User: The target is a DUF3572 family protein from Hyphomicrobiales, possibly a single domain of it: MPIKERPAERARADDIALQALTFLAGDAERIAGFLEATGLDPSGLRDAVKRADFGAGVLAYLLSDEPLLLVFCAHASVEPATVSRAHDLLSPPVDPDSVVRRAH

The starting binder is a nanobody: EVQLVESGGGLVQPGGSLRLSCAASGRSPGVLTMGWYRQAPGKGRELVAGIKILSGKTGYADSVKGRFTISRDNAKNTLYLQMNSLRPEDTAVYYCAFSRSPSPEPPVSDVDYWGQGTLVTVSS

In silico complex, binder last:
């Protein structure tokens, strides 16, 4: 069922990504871990925040580290599944021409 | 869950070039790194190249440095491997892989999702 995402769902996903970034940036150890895991340095971070897929990248990092994800979820009063859905909503759409359904 | 489908494999002469593509569909939460791996007949699967999604930083196996280039189209969620100056020892099944590991060179044990594979044969 192709349900087009609603503007409120996208806005909530953007807000969750912003909360996640703020959560990471509010602690020196957390932001250092984010930069190391993603390979960004401070100047690369400045460029990355301008990308349309940056929010999805922040959420992917949390989703890759379950202990940290759970701390964030407690801080933000959200469930891990909500973060996962936000990540999906912010991720680049699948290009139909790039995906050929084939027998595996 | 995510499905990875490789294409672009085939038969090529030594010194030739091929470009592999990997199309991803479905969900892959927490993936930080994408990569290409290969398995030659009778051997284990090994890393060829990896790329960190957010930074674009890359890593390569020594045997392919300078000849292979990994790249990614962020808008299409498509991973590529440009293979130049191919040698008979590059003959293998090539696999697309996604990993939650932050390493640009994740070991095979850290791969979370595998593609089906595409055969590359380098032969006269």
């Amino acid at each position: 069922m192709p349900i087009k995402e609603r503007p409120a769902e996208r806005a909530r996903a953007d807000d969750i990504a912003l909360q996640a970034l703020t959560f990471l940036a509010g602690d020196a150890e957390r932001i250092a871990g984010f930069l190391e895991a993603t390979g960004l340095d401070p100047s690369g971070l400045r460029d990355a925040v301008k990308r349309a897929d940056f929010g999805a990248g922040v959420l992917a990092y949390l989703l890759s580290d379950e202990p940290l994800l759970l701390v964030f979820c407690a801080h933000a009063s959200v469930e891990p599944a909500t973060v996962s859905r936000a990540h999906d909503l912010l991720s680049p759409p699948v290009d139909p021409d790039s995906v050929v359904r084939r027998a595996h | 869950e995510v499905q990875l489908v490789e294409s672009g494999g085939g038969l090529v002469q030594p010194g030739g070039s091929l470009r592999l593509s990997c199309a991803a569909s479905g969900r892959s939460p927490g993936v930080l790194t994408m990569g290409w791996y290969r398995q030659a007949p009778g051997k284990g699967r090994e890393l060829v190249a990896g790329i960190k999604i957010l930074s674009g930083k890359t890593g390569y196996a020594d045997s392919v440095k300078g000849r292979f280039t990994i790249s990614r189209d962020n808008a299409k969620n498509t991973l590529y491997l440009q293979m130049n100056s191919l040698r008979p020892e590059d003959t293998a099944v090539y696999y697309c892989a996604f990993s939650r590991s932050p390493s640009p060179e994740p070991p095979v044990s850290d791969v979370d999702y595998w593609g089906q594979g595409t055969l590359v044969t380098v032969s006269s």

How does it sit on the target?

Reply: In CDR1, binder L32 rests against the target's helical A60, Y61 and S64, while binder R27 makes a salt bridge with target D88 and a hydrogen bond to S84. In CDR2, binder L54 nestles among target F34, T38, L40, F54 and G57, and binder K52, S55 and K57 hydrogen-bond to the target backbone from E36 to G39. In CDR3, binder P102 lies against target A37. Numbering runs sequentially along each chain, without an antibody scheme.

All structures and binding changes here are computed predictions, not measurements.

User: Is the S55P mutant better, worse or the same for binding, compared with the starting design?

Reply: Much worse, by prediction. Binder S55 hydrogen-bonds to the backbone of target T38 and sits against G39 and L40. Proline has neither a hydroxyl nor a backbone NH to donate, and it constrains the loop, either of which could matter. The mutant cannot be placed reliably, so the start remains the working design.

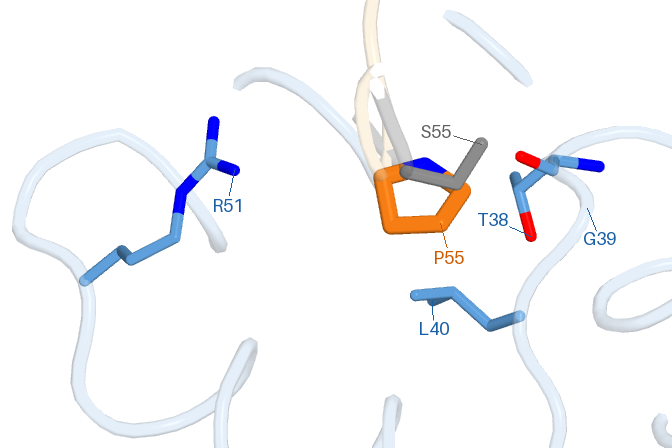
S55P laid onto the earlier design's pose near target T38, G39, L40 and R51, with the old side chain gray, the new one orange and target residues blue. Throughout, dashed lines are the polar contacts of just the one model drawn; the text follows the consensus of the predictions, so the two can differ.

User: What does K57S do to binding?

Reply: Decline, a plain one in the prediction. Binder K57 lies against target G39 and hydrogen-bonds to its backbone. Serine is probably too short to do the same, though the mutant's placement is too uncertain to confirm that. K57 stays.

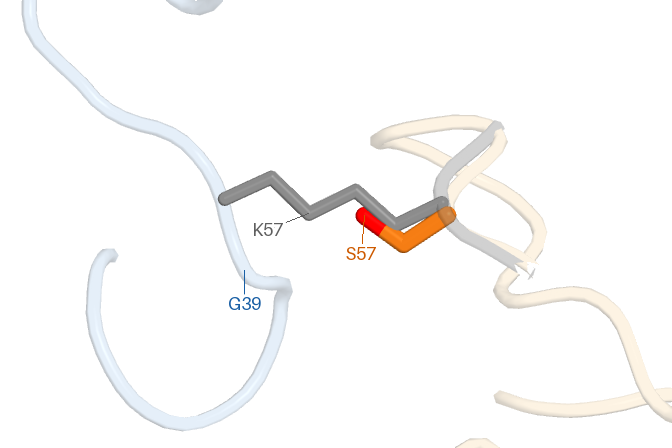
K57S shown with target G39.

User: Would you estimate that K52I improves, impairs or maintains binding?

Reply: It likely maintains it. Binder K52 hydrogen-bonds to the backbone of target E36 and A37 and leans on T38. Isoleucine gives up those bonds but keeps the T38 contact, which suggests that a nonpolar touch is enough here. With no predicted gain, the working design keeps lysine.

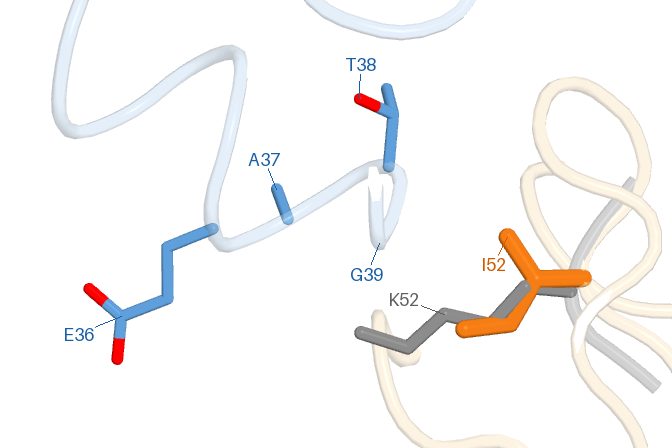
K52I shown with target E36, A37, T38 and G39.

User: Does P102L come out better, worse or the same?

Reply: Far worse, as modelled. Binder P102 sets its compact ring against target A37, and with leucine no dependable binding arrangement emerges. Leucine is also nonpolar, so the ring's shape or its restraint on CDR3 may be what counts. The edit is dropped.

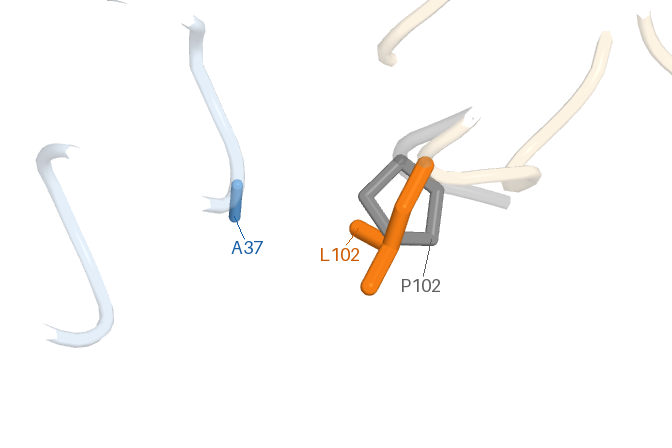
P102L shown with target A37.

User: What is the short verdict on L54F?

Reply: A large predicted decline. Binder L54 fits among target F34, T38, L40, F54 and G57, and also makes a backbone hydrogen bond with R51. Phenylalanine suits such hydrophobic surroundings chemically, but its broad, rigid ring may not fit where a branched leucine does. The mutant's position is uncertain, and leucine stays.

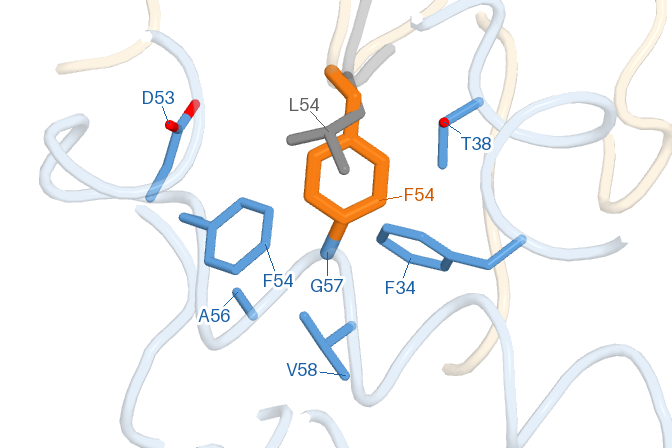
L54F shown with target F34, T38, D53, F54, A56, G57 and V58.

User: Is S55L likely to improve, impair or maintain binding?

Reply: It likely impairs it severely. Leucine has no hydroxyl to offer the backbone of target T38, and it brings more bulk beside G39 and L40. As with proline, no trustworthy placement results. Together the two mutants suggest that this spot suits a small hydrogen-bonding side chain, so S55 remains.

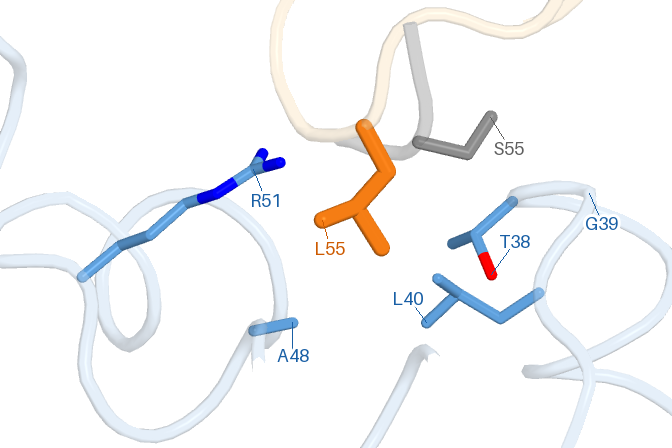
S55L shown with target T38, G39, L40, A48 and R51.

User: How does E105G compare with the working design: better, worse or the same?

Reply: Better, according to the prediction. Neither glutamate nor glycine at this CDR3 position touches the target consistently, so contacts do not explain the gain. Removing a negative charge or freeing the loop might help indirectly, but that is conjecture. E105G becomes part of the working design.

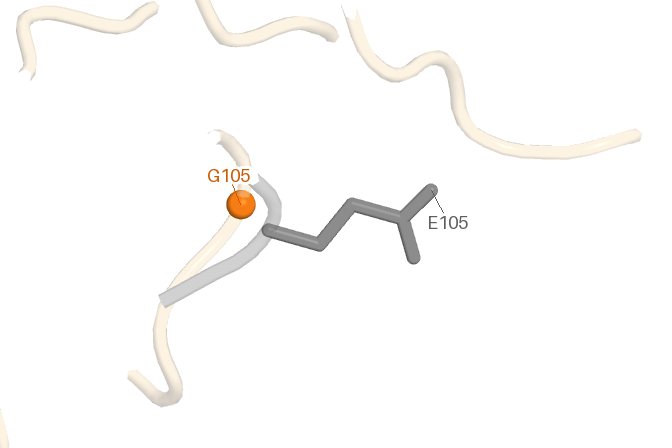
E105G, with no target residue close enough to be drawn.

User: Can you sum up the binding consequence of R27F?

Reply: A steep decline is predicted. In the working design, binder R27 lies against target D88, an acidic residue that naturally complements arginine. Phenylalanine offers it neither positive charge nor hydrogen bonds, which may be why this mutant has no convincing bound position. R27 is retained.

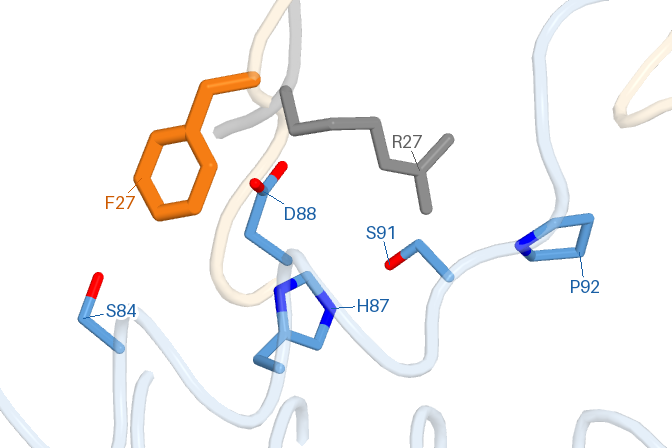
R27F shown with target S84, H87, D88, S91 and P92.

User: What is your estimate for L32Q?

Reply: It likely impairs binding, by a wide margin. Binder L32 covers target A60, Y61 and S64 on a helix surface. Glutamine would put a polar amide against a methyl group and an aromatic ring, probably a poor exchange for leucine's hydrocarbon. The mutant cannot be positioned with confidence and is set aside.

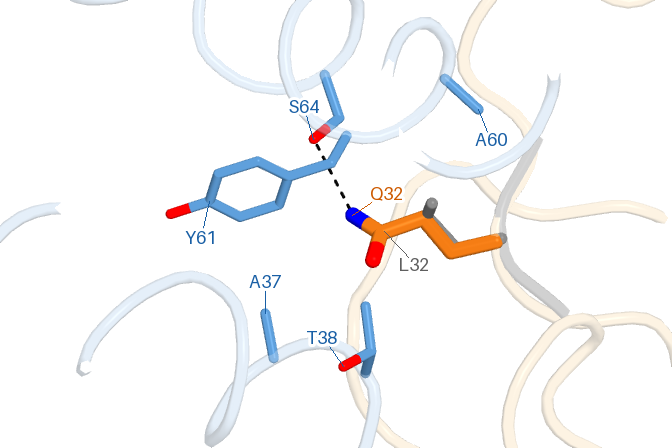
L32Q shown with target A37, T38, A60, Y61 and S64.

User: Is V31Y better, worse or the same?

Reply: Much worse in the model. Binder V31 only grazes target A60, and tyrosine does no more. Elsewhere, binder S28 gains a backbone hydrogen bond with target H87, while binder K52 loses the contact with target G39 that it has in the working design. The larger ring may shift the loops, but these changes hardly explain so large a drop. Valine stays.

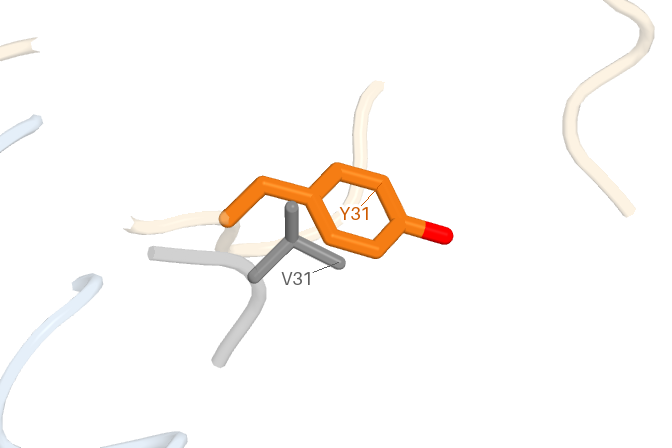
V31Y, with no target residue near enough to be drawn.

User: Briefly, what does P102Q do to binding?

Reply: It brings a large predicted decline. Glutamine still rests against target A37, as binder P102 does, so merely touching that residue is not enough. Since leucine and glutamine both fare badly, the likelier need is for proline's own shape or stiffness. The working design keeps P102.

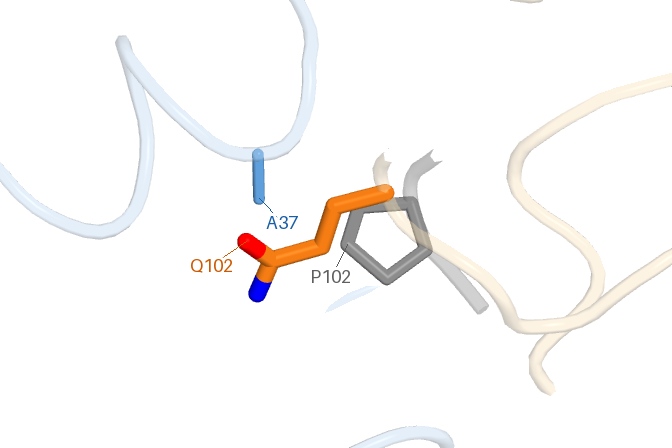
P102Q shown with target A37.

User: Would G26R improve, impair or maintain binding?

Reply: It likely impairs it. Binder G26 just brushes target V94, whereas arginine lies properly against V94 and forms a salt bridge with target D88. Across the interface, however, binder K52 loses its contact with target G39. The new contacts may come at the cost of the overall fit, or the loop may need glycine's flexibility. The edit is not kept.

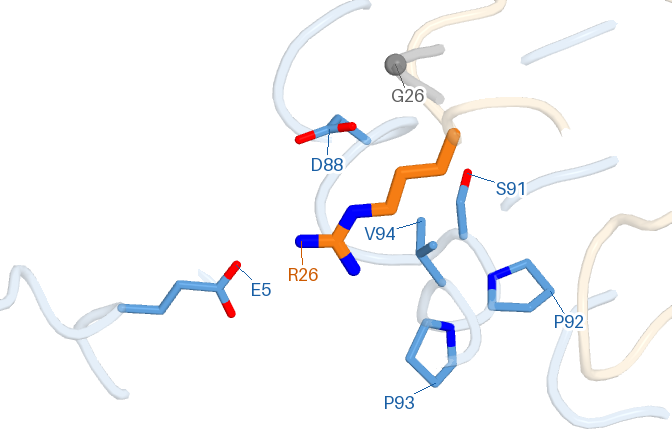
G26R near target E5, D88, S91, P92, P93 and V94, with the old binder laid onto the new pose.

User: Does G30Y leave binding better, worse or the same?

Reply: Worse, the prediction says. Binder G30 makes only glancing contact with target A60, L63 and S64. Tyrosine reaches target L63 and H87 and hydrogen-bonds to S84, but binder L32 loses its hold on target A60 and S64. The ring seems to prop its neighbour away from the helix, so the working design is unchanged.

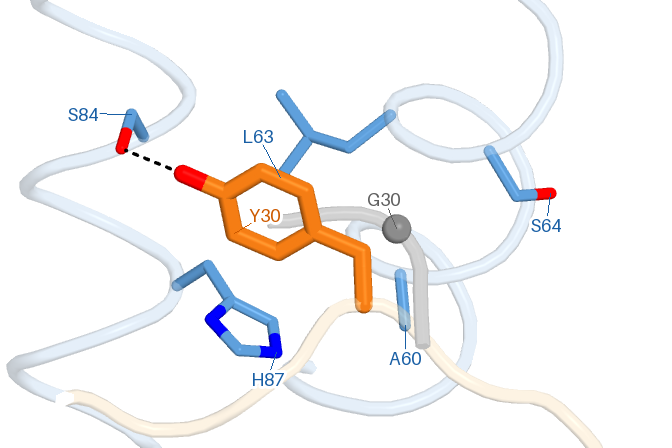
G30Y shown with target A60, L63, S64, S84 and H87.

User: What is the effect of R100K?

Reply: None to speak of, as computed. Binder R100 only skims target S64, and lysine does likewise. Both are long and positively charged, so the swap appears to change little at this edge of the interface. Arginine stays.

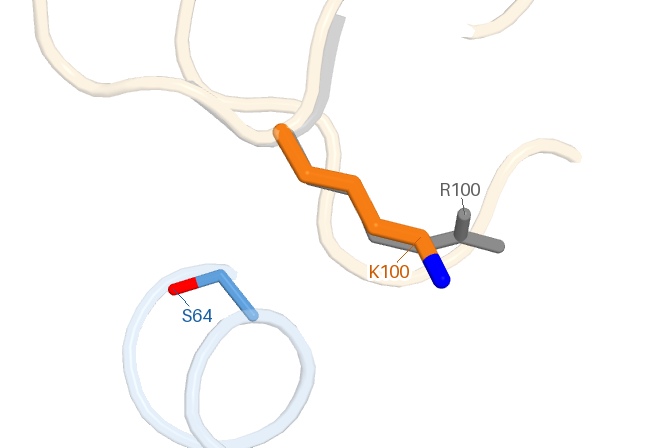
R100K shown with target S64.

User: Do you expect G30A to improve, impair or maintain binding?

Reply: It likely improves it. Where binder G30 hardly reaches the target, alanine's methyl group settles against target A60, L63 and H87. Unlike tyrosine, it costs binder L32 none of its contacts, which suggests a gap with room for only a small side chain. G30A joins E105G in the working design.

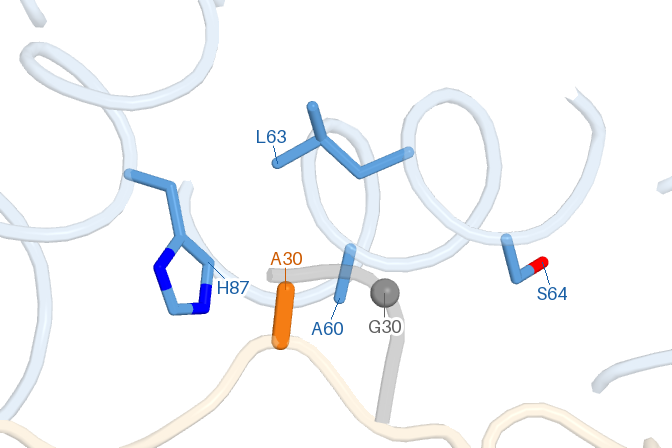
G30A shown with target A60, L63, S64 and H87.

User: With those two edits in place, is L54F better, worse or the same?

Reply: Far worse again, by prediction. This time the mutant can be placed: phenylalanine keeps leucine's contacts with target T38, L40, F54 and G57 and the backbone hydrogen bond with R51, but loses F34. Binder L32 also parts from target A60, and binder framework residue R72 loses the salt bridge with target D53 that it has in the working design. The ring probably seats less well and shifts the binder. L54 is kept.

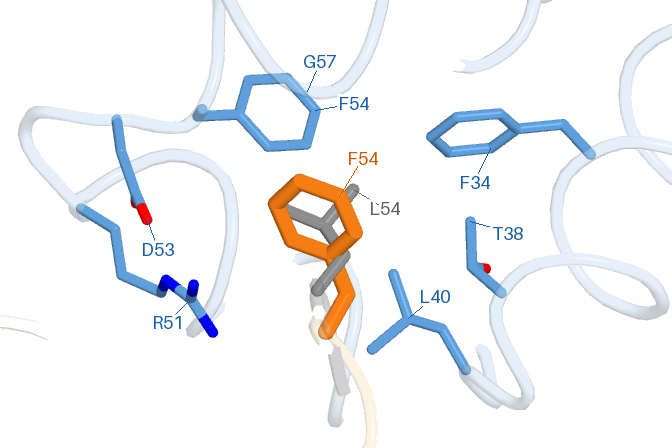
L54F shown with target F34, T38, L40, R51, D53, F54 and G57.

User: Which design is best overall?

Reply: The one carrying G30A and E105G: EVQLVESGGGLVQPGGSLRLSCAASGRSPAVLTMGWYRQAPGKGRELVAGIKILSGKTGYADSVKGRFTISRDNAKNTLYLQMNSLRPEDTAVYYCAFSRSPSPGPPVSDVDYWGQGTLVTVSS

It is predicted to bind far better than the start, and its interface is modelled with confidence. Binder R27 forms a salt bridge with target D88 and binder R100 rests against target S64. Binder R72 pairs with target D53, though it remains near the like-charged target R51.

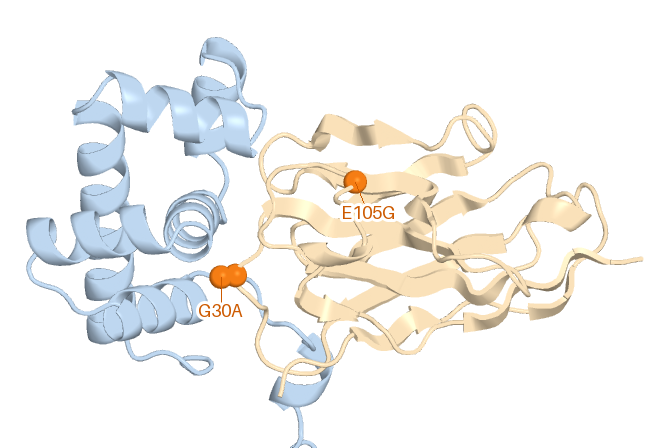
The whole final complex, with the target pale blue, the binder pale orange and the side chains that differ from the start as orange spheres.

User: What does this target want from a binder?

Reply: The predictions favor leucine at two hydrophobic anchors: binder position 54 among target F34, T38, L40, F54 and G57, and binder position 32 over target A60, Y61 and S64. Beside them, they favor a small alanine at binder position 30, against target A60, L63 and H87.

The target backbone at T38 and G39 appears to want hydrogen-bonding partners, a small serine at binder position 55 and a long lysine at 57. Target D88 suits arginine at binder position 27, and target A37 suits proline at 102. Glycine is preferred to glutamate at binder position 105, for no reason visible in the contacts, while 52 tolerates isoleucine and 100 tolerates lysine.

The predictions argue against aromatic rings at binder positions 27, 30, 31 and 54, glutamine at 32, arginine at 26, and replacing S55, K57 or P102 in the ways tried. Added contacts seem to help here only when they leave the existing fit intact.